User: A phenylalanine sits in a loop beside an open strand edge on my target, diphthamide biosynthesis protein 2 from flowering plants, possibly just one domain of it. How does my 65-residue minibinder meet this site?

Target: MKHLYAVRYDTAANQFSRDVSHLMKILRRRYYLVEKAKDANIVGILVGTLGVAGYLDIIEQMKNLIKTAGKKSYTLVMGRPNSAKLANFPECEVFVYVSCAQTALLDSKEFLAPVITPFEAVLAFSR

Starting binder: MPKYLSAREALERLDKAEAEGNDLHYIFVSDDGNIYVPEDAEEQAEFIKAAEIDPNGYPEWAKKQ

Structure prediction before any mutation:
Amino acid sequence: MKHLYAVRYDTAANQFSRDVSHLMKILRRRYYLVEKAKDANIVGILVGTLGVAGYLDIIEQMKNLIKTAGKKSYTLVMGRPNSAKLANFPECEVFVYVSCAQTALLDSKEFLAPVITPFEAVLAFSR
Amino acid sequence: MPKYLSAREALERLDKAEAEGNDLHYIFVSDDGNIYVPEDAEEQAEFIKAAEIDPNGYPEWAKKQ
Repeated sequence: MKHLYAVRYDTAANQFSRDVSHLMKILRRRYYLVEKAKDANIVGILVGTLGVAGYLDIIEQMKNLIKTAGKKSYTLVMGRPNSAKLANFPECEVFVYVSCAQTALLDSKEFLAPVITPFEAVLAFSR
Repeated sequence: MPKYLSAREALERLDKAEAEGNDLHYIFVSDDGNIYVPEDAEEQAEFIKAAEIDPNGYPEWAKKQ
């Protein structure tokens, strides 16, 4: 009885520790990308779809945020971004991906270029 | 008839439009890697409308140009 509880408890504790370690790695990467964006001079704004209400307003907000930070932006309409499409624009040192559900995709290693969310752009460029 | 551009040409086109006060703001990139900048604000509006319904963000008619 105690043996079964101890094994079950130890397994749950080990899974929790691995989950925390994984989350910390993800957070360190997001923090690194925000810091990298602060140093960028040229920012690409990635737009996959314009069929979601409010996306044009978000794009304009990002353009104004970037301009106020003293940076240049270009707005790139490319559907689902991938490393090949982004590689065409080496002038863009960081990309802001305008989408409503993208954090997990940004951490999937599908992008070789630095790609951040609009929230992360606010963190990077408001200062 | 849209002319496909290099990425550098597309960036230069938008820089020029900004300097001249033209209302051109978007670069369109197809899944095939073709790059296009609309000729004027009316064509840009047509591309934006097409991008609203195309999950790849590039109008099908531009692929066949």

Advisor: Every structure and binding effect here is computed rather than measured. The binder's first strand pairs with that edge, Ile27 and Val29 making backbone hydrogen bonds to the target's Thr75 and Val77. Its first helix covers target Tyr74 and Phe89, and its second meets target Leu50. This design is the baseline until a variant improves on it and takes its place.

User: What does Glu18→Met + Phe28→Asn + Asp31→Thr do to the binder?

Advisor: It is predicted to diminish binding sharply. In the baseline, Glu18 and Asp31 form salt bridges with target Lys72 and Lys85, while Phe28 rests against target Val77. The variant cannot be placed reliably. Removing both charges and a hydrophobic ring is a plausible cause, though their shares are unknown.

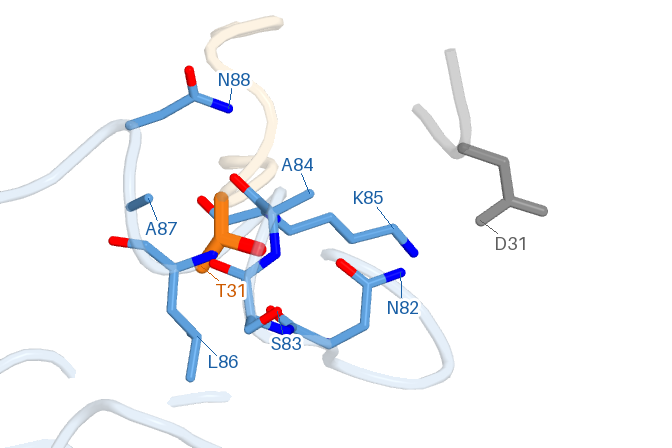
Asp31→Thr, laid onto the baseline pose near target Lys85, with the old side chain gray, the new one orange and target residues blue. Only one of the repeated predictions is pictured each time, with dashes for its possible hydrogen bonds; some don't hold up in repeat predictions, and the text doesn't count them.

User: And Leu14→Lys + Ile35→Phe?

Advisor: This pair is expected to hurt badly. Lys14 still lies against target Tyr74, and Phe35, on the second strand, reaches target Asn88 as well as Phe89. Binder Ile27, however, trades target Phe89 for Tyr74, so the larger ring may disturb the packing nearby.

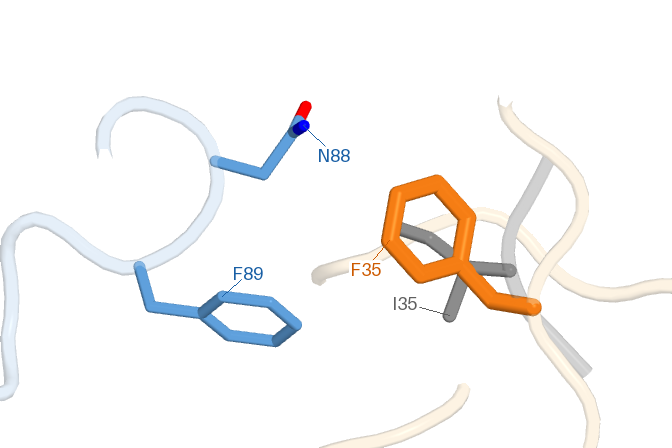
Ile35→Phe beside target Asn88 and Phe89.

User: What about Arg8→Glu + Glu18→Arg?

Advisor: Reversing these charges on the first helix is predicted to diminish binding. Position 8 loses its faint contact with target Glu91, and position 18 exchanges its salt bridge to target Lys72 for a hydrogen bond to the Ser73 backbone. The binder shifts, its second helix leaving target Leu50. Repulsion between like charges may contribute.

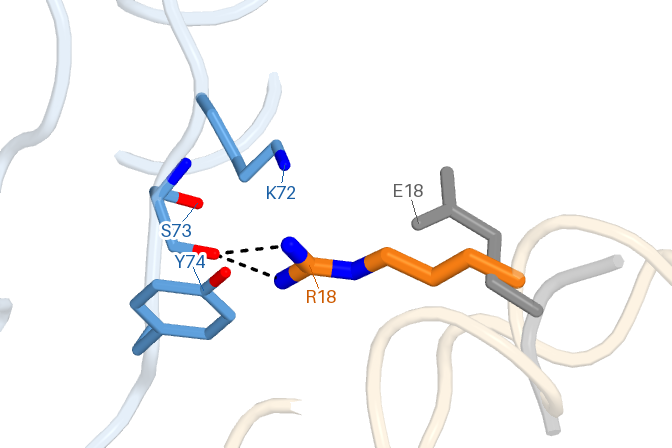
Glu18→Arg with target Lys72, Ser73 and Tyr74.

User: How does Leu11→Gln + Asp15→Asn fare?

Advisor: It is expected to hurt greatly, and no dependable bound arrangement emerges. Leu11 normally nestles among target Tyr74, Phe89 and Glu91, while Asp15 makes a salt bridge to target Lys72 and a hydrogen bond to Tyr74. Neutral amides probably supply neither the greasy surface nor the charge that suits this patch.

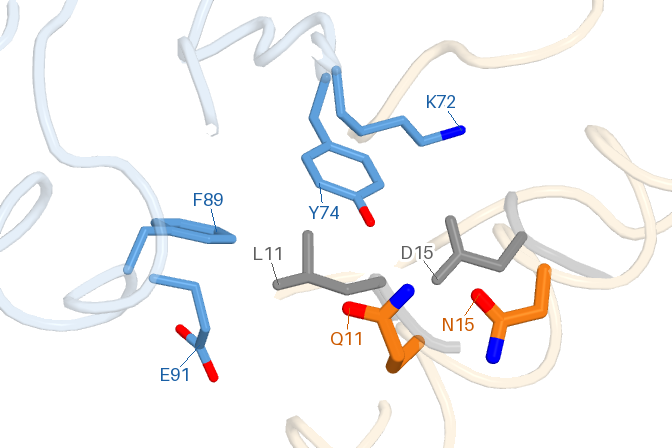
Leu11→Gln + Asp15→Asn, laid onto the baseline pose by target Lys72, Tyr74, Phe89 and Glu91.

User: Glu52→Ser + Asn56→Tyr + Gly57→Ile?

Advisor: Predicted binding is about unchanged. Ser52, in the second helix, keeps target Leu50 but lets go of Gly51. In the following loop, Tyr56 settles against target Gly79, which asparagine only grazes, and Ile57 finds no lasting partner.

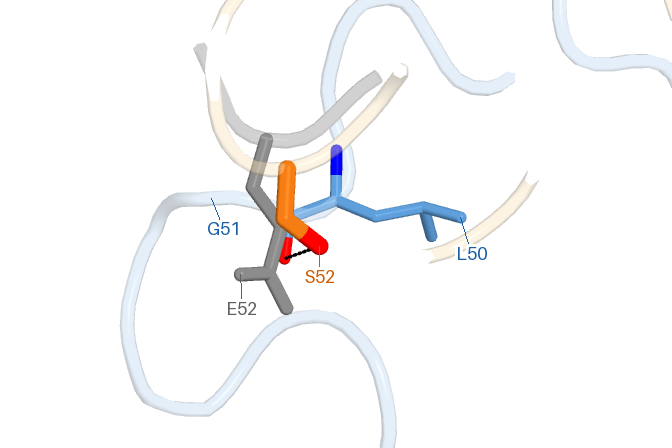
Glu52→Ser next to target Leu50 and Gly51.

User: What happens with His25→Lys alone?

Advisor: It is expected to make little difference. The loop histidine skims target Lys63 and Thr75, whereas lysine forms a salt bridge with target Glu60. Meanwhile binder Glu52 loses touch with target Leu50. Surface salt bridges often gain little because water competes for the charges, which may apply here.

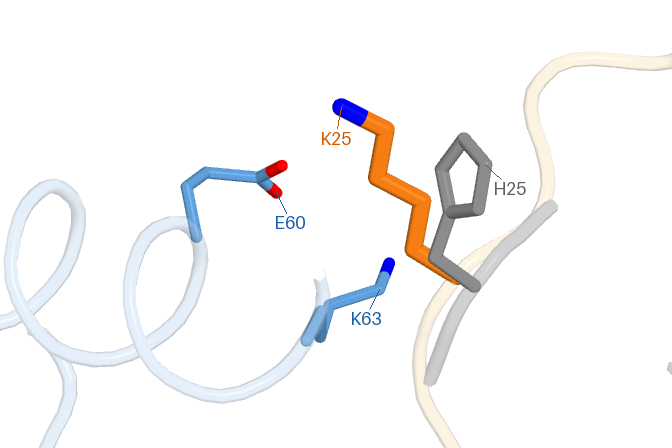
His25→Lys with target Glu60 and Lys63.

User: And Leu11→Pro + His25→Tyr?

Advisor: These replacements are predicted to diminish binding severely, leaving the binder's placement uncertain. His25 has only marginal contacts to lose, so the likelier cause is proline, which removes leucine's bulk from target Tyr74 and Phe89 and tends to break helices.

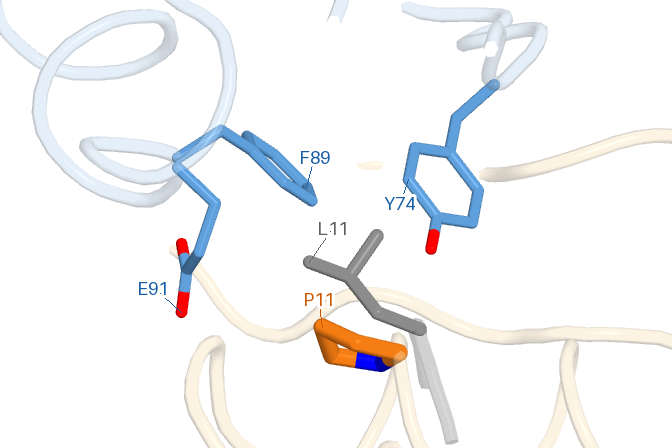
Leu11→Pro, laid onto the baseline pose near target Tyr74, Phe89 and Glu91.

User: What comes of Ala7→Phe + Asp31→Glu?

Advisor: The variant is expected to hurt considerably. Glu31 keeps the salt bridge to target Lys85, and Phe7 extends beyond target Phe89 to Glu91 and Cys92. Binder Arg8 also gains a bridge to Glu91. Yet binder Leu11, Leu14 and Ile27 lose target Glu91, Tyr74 and Phe89, respectively. The ring may make its new contacts by wedging older ones apart.

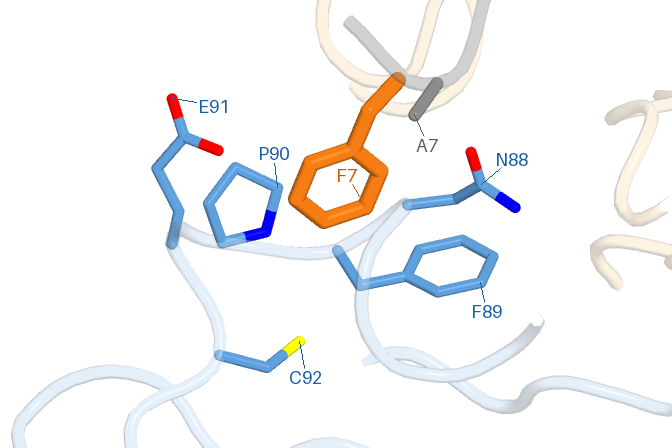
Ala7→Phe against target Phe89, Glu91 and Cys92.

User: Leu11→Val + Tyr26→Asn + Pro55→Asn?

Advisor: Together they are predicted to diminish binding steeply. Val11 holds target Tyr74 but no longer reaches Phe89 or Glu91. Asn26 retains tyrosine's contacts with target Thr75 and Val77, and position 55 stays peripheral. The binder shifts, sliding its second helix from target Leu50 and Gly51 to Val52 and Ala53. Valine may simply be too short, though it is not tested alone.

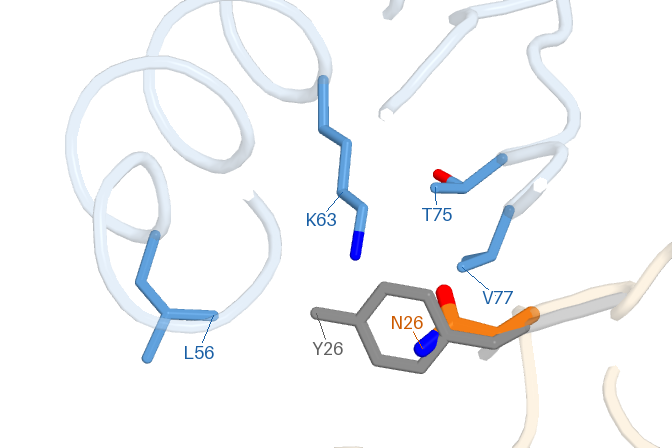
Tyr26→Asn among target Leu56, Lys63, Thr75 and Val77.

User: How about Ala7→Thr?

Advisor: The expected effect is neutral. Threonine keeps alanine's contact with target Phe89 and adds a hydrogen bond to the backbone of target Asn88, perhaps only repaying the cost of taking its hydroxyl out of water.

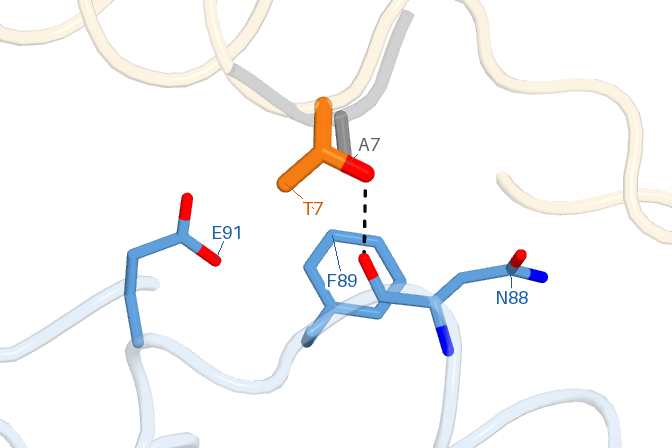
Ala7→Thr near target Asn88, Phe89 and Glu91.

User: And Phe28→Tyr + Glu52→Pro?

Advisor: Binding is predicted to stay roughly level. Tyr28 keeps target Val77 and adds Leu50, while Pro52 gives up contact with target Leu50 and Gly51 for a backbone hydrogen bond to Thr49. Binder Tyr26 and Tyr58 also pick up target Leu50 and Gly79. This flank seems able to rearrange without net gain.

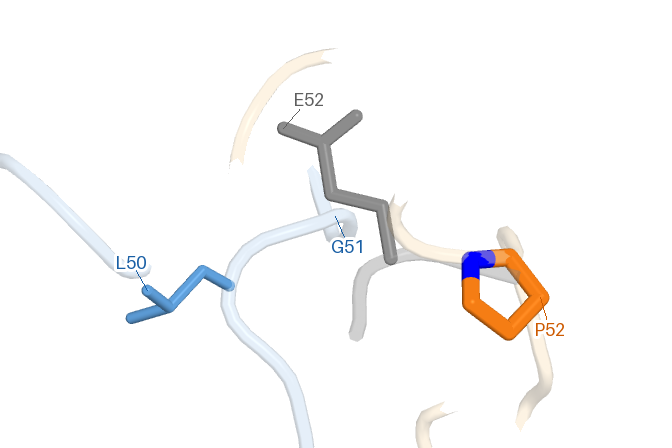
Glu52→Pro beside target Leu50 and Gly51.

User: What does Ala7→Gly do?

Advisor: It is predicted to boost binding, and this variant becomes the baseline. Alanine leans on target Phe89, whereas glycine only brushes Asn88 and Phe89, so direct contact doesn't explain the gain. Losing the methyl group may let the helix sit more comfortably against that loop.

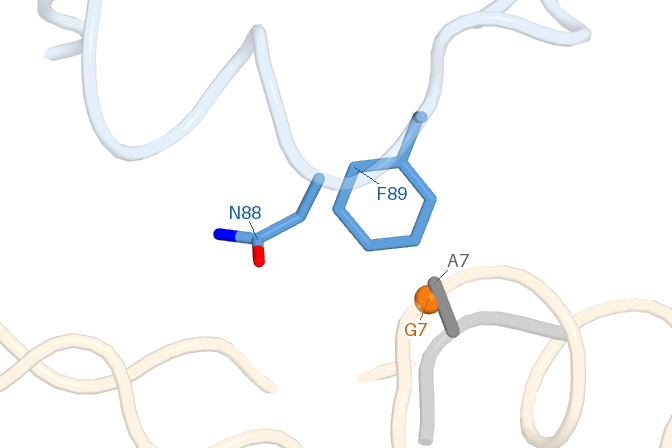
Ala7→Gly facing target Asn88 and Phe89.

User: On that baseline, Arg8→Lys?

Advisor: No real change is expected. Both side chains are positive, and both make only glancing contact with target Asn88 and Glu91.

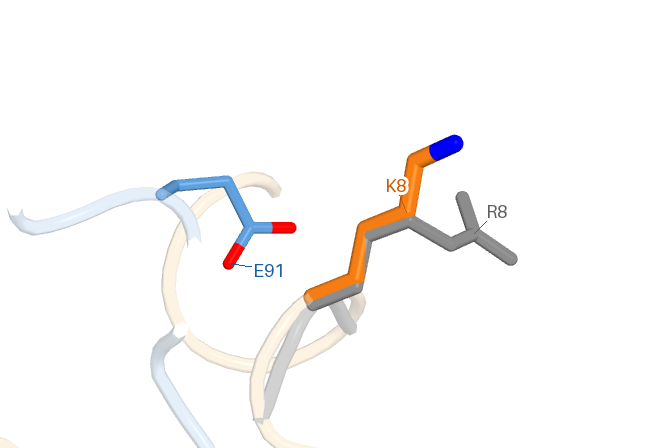
Arg8→Lys near target Glu91.

User: Leu11→Trp + Val29→Trp + Ile35→Leu?

Advisor: This set is expected to hurt severely, with no trustworthy placement of the binder. All three original side chains surround target Phe89, and Val29 also touches target Met78 and Lys85 from the paired strand. Two tryptophans probably overfill that space.

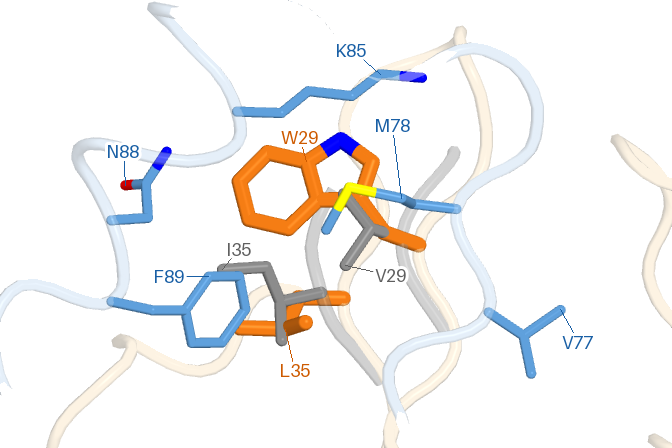
Val29→Trp + Ile35→Leu with target Val77, Met78, Lys85, Asn88 and Phe89.

User: What about Met1→Pro + Asn22→Lys + Ser30→Asn?

Advisor: The combination is expected to help, and all three replacements join the baseline. The contacts don't show why. Loop positions 1 and 22 have no stable target partner before or after, and Asn30, like serine, just grazes target Lys85.

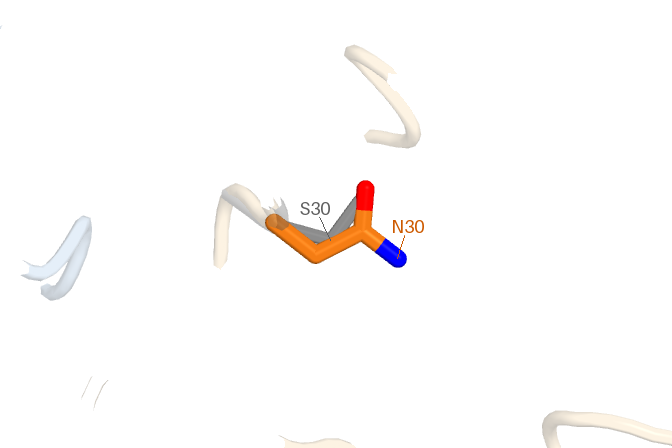
Ser30→Asn, with no target residue close enough to be drawn.

User: And Val29→Phe + Ala51→Leu?

Advisor: That variant is predicted to diminish binding. Phe29 preserves valine's strand pairing and neighbours, and Leu51 makes firmer contact with target Leu50 than alanine does. But target Lys85 loses its salt bridge to binder Asp31 and a hydrogen bond to binder Asn56, and binder Glu52 leaves target Gly51. The bulkier ring may push the lysine aside.

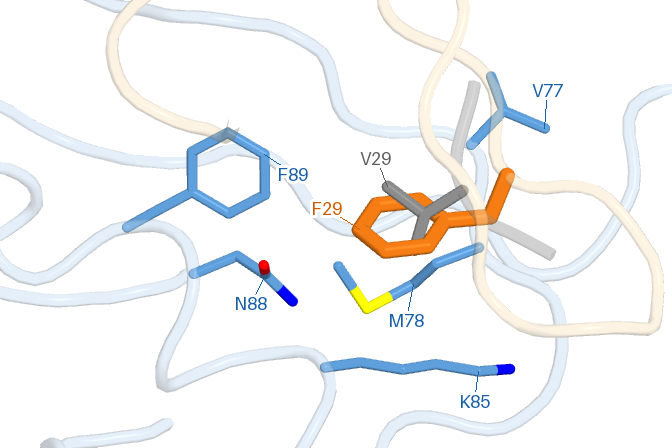
Val29→Phe among target Val77, Met78, Lys85 and Phe89.

User: How does Gly7→Thr + Asn30→Leu + Ile35→Phe turn out?

Advisor: It is expected to hurt a great deal. Thr7 again touches target Phe89 and bonds to the Asn88 backbone, Phe35 meets the same two residues as isoleucine, and Leu30 loses its faint contact with target Lys85. Elsewhere, binder Leu11 parts from Phe89 and binder Asn56 from Lys85. Phe35 again accompanies a neighbour's loss of Phe89, which suggests crowding, although giving up Gly7 probably costs something too.

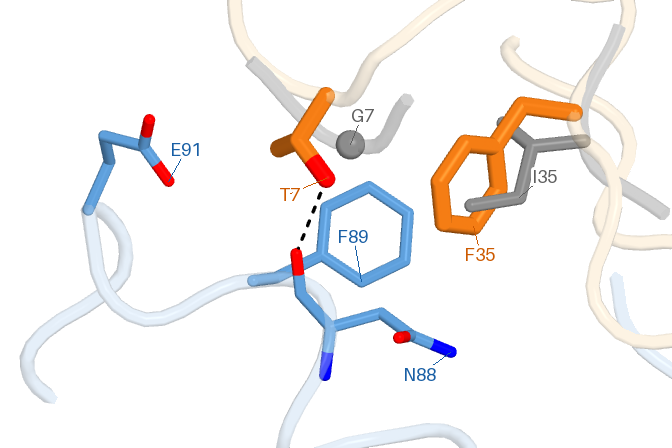
Gly7→Thr + Ile35→Phe around target Asn88, Phe89 and Glu91.

User: His25→Lys + Tyr58→Phe?

Advisor: This pair is predicted to boost binding and is carried into the baseline. Lys25 only skims target Thr75, without the earlier salt bridge, and neither ring at position 58 holds a target contact. Binder Pro55 gains target Thr49, while binder Asn56 loses its bond to target Lys85. Since His25→Lys alone is neutral on the starting design, Phe58 may help by resettling its loop, but the different baseline leaves that uncertain.

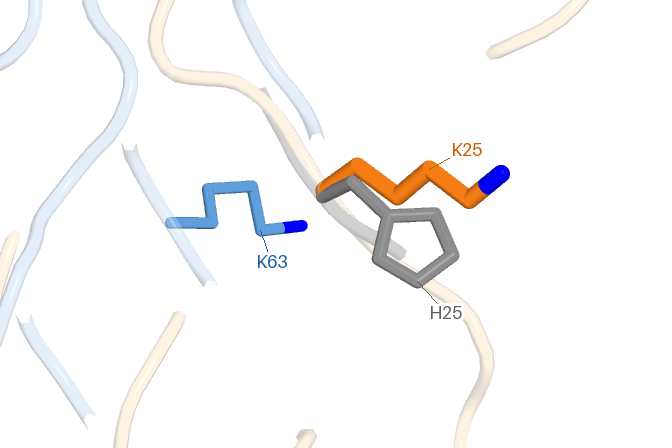
His25→Lys near target Lys63.

User: What about Glu18→Pro + Lys25→Glu?

Advisor: Predicted binding hardly moves, so the baseline stays. Pro18 drops the salt bridge with target Lys72, Glu25 sits near the like-charged target Glu60, and binder Pro55 leaves target Thr49. The contacts don't explain this tolerance, but it suggests that the Glu18 bridge is dispensable.

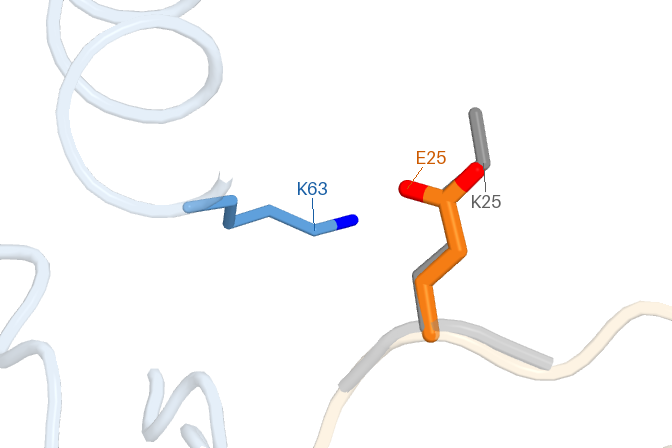
Lys25→Glu near target Lys63.

User: Which design comes out best overall?

Advisor: The one carrying Met1→Pro + Ala7→Gly + Asn22→Lys + His25→Lys + Ser30→Asn + Tyr58→Phe. It is predicted to bind far better than the start, with a confidently modelled interface.

Final binder: PPKYLSGREALERLDKAEAEGKDLKYIFVNDDGNIYVPEDAEEQAEFIKAAEIDPNGFPEWAKKQ

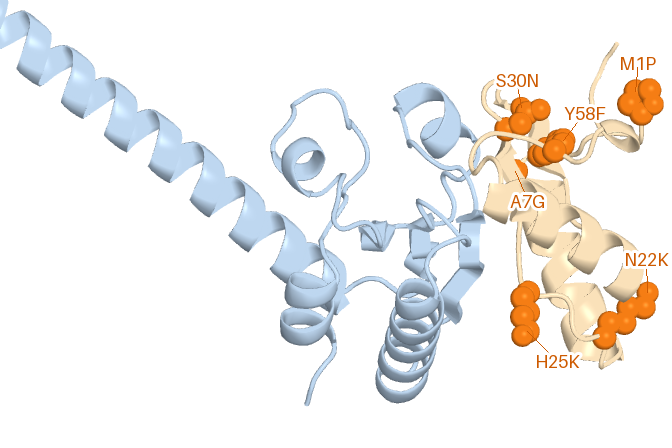
The whole final complex, with the target pale blue, the binder pale orange and the side chains that differ from the start as orange spheres.

User: So what does this target want from a binder?

Advisor: The predictions favor a strand that pairs with target Thr75 and Val77 through binder Ile27 and Val29, alongside the aromatic Tyr26 and Phe28. Around target Tyr74 and Phe89 they favor medium-sized aliphatic side chains, namely binder Leu11, Leu14, Ile27, Val29 and Ile35, with glycine at position 7. Acidic residues at binder positions 15 and 31 complement target Lys72 and Lys85, while positions 25 and 52 appear tolerant.

They disfavor large rings at binder positions 7, 11, 29 and 35, and a polar, shorter or helix-breaking residue at 11, though that evidence comes from combined replacements. The predicted gains come from preserving the central contacts, trimming position 7 and varying residues with little or no target contact.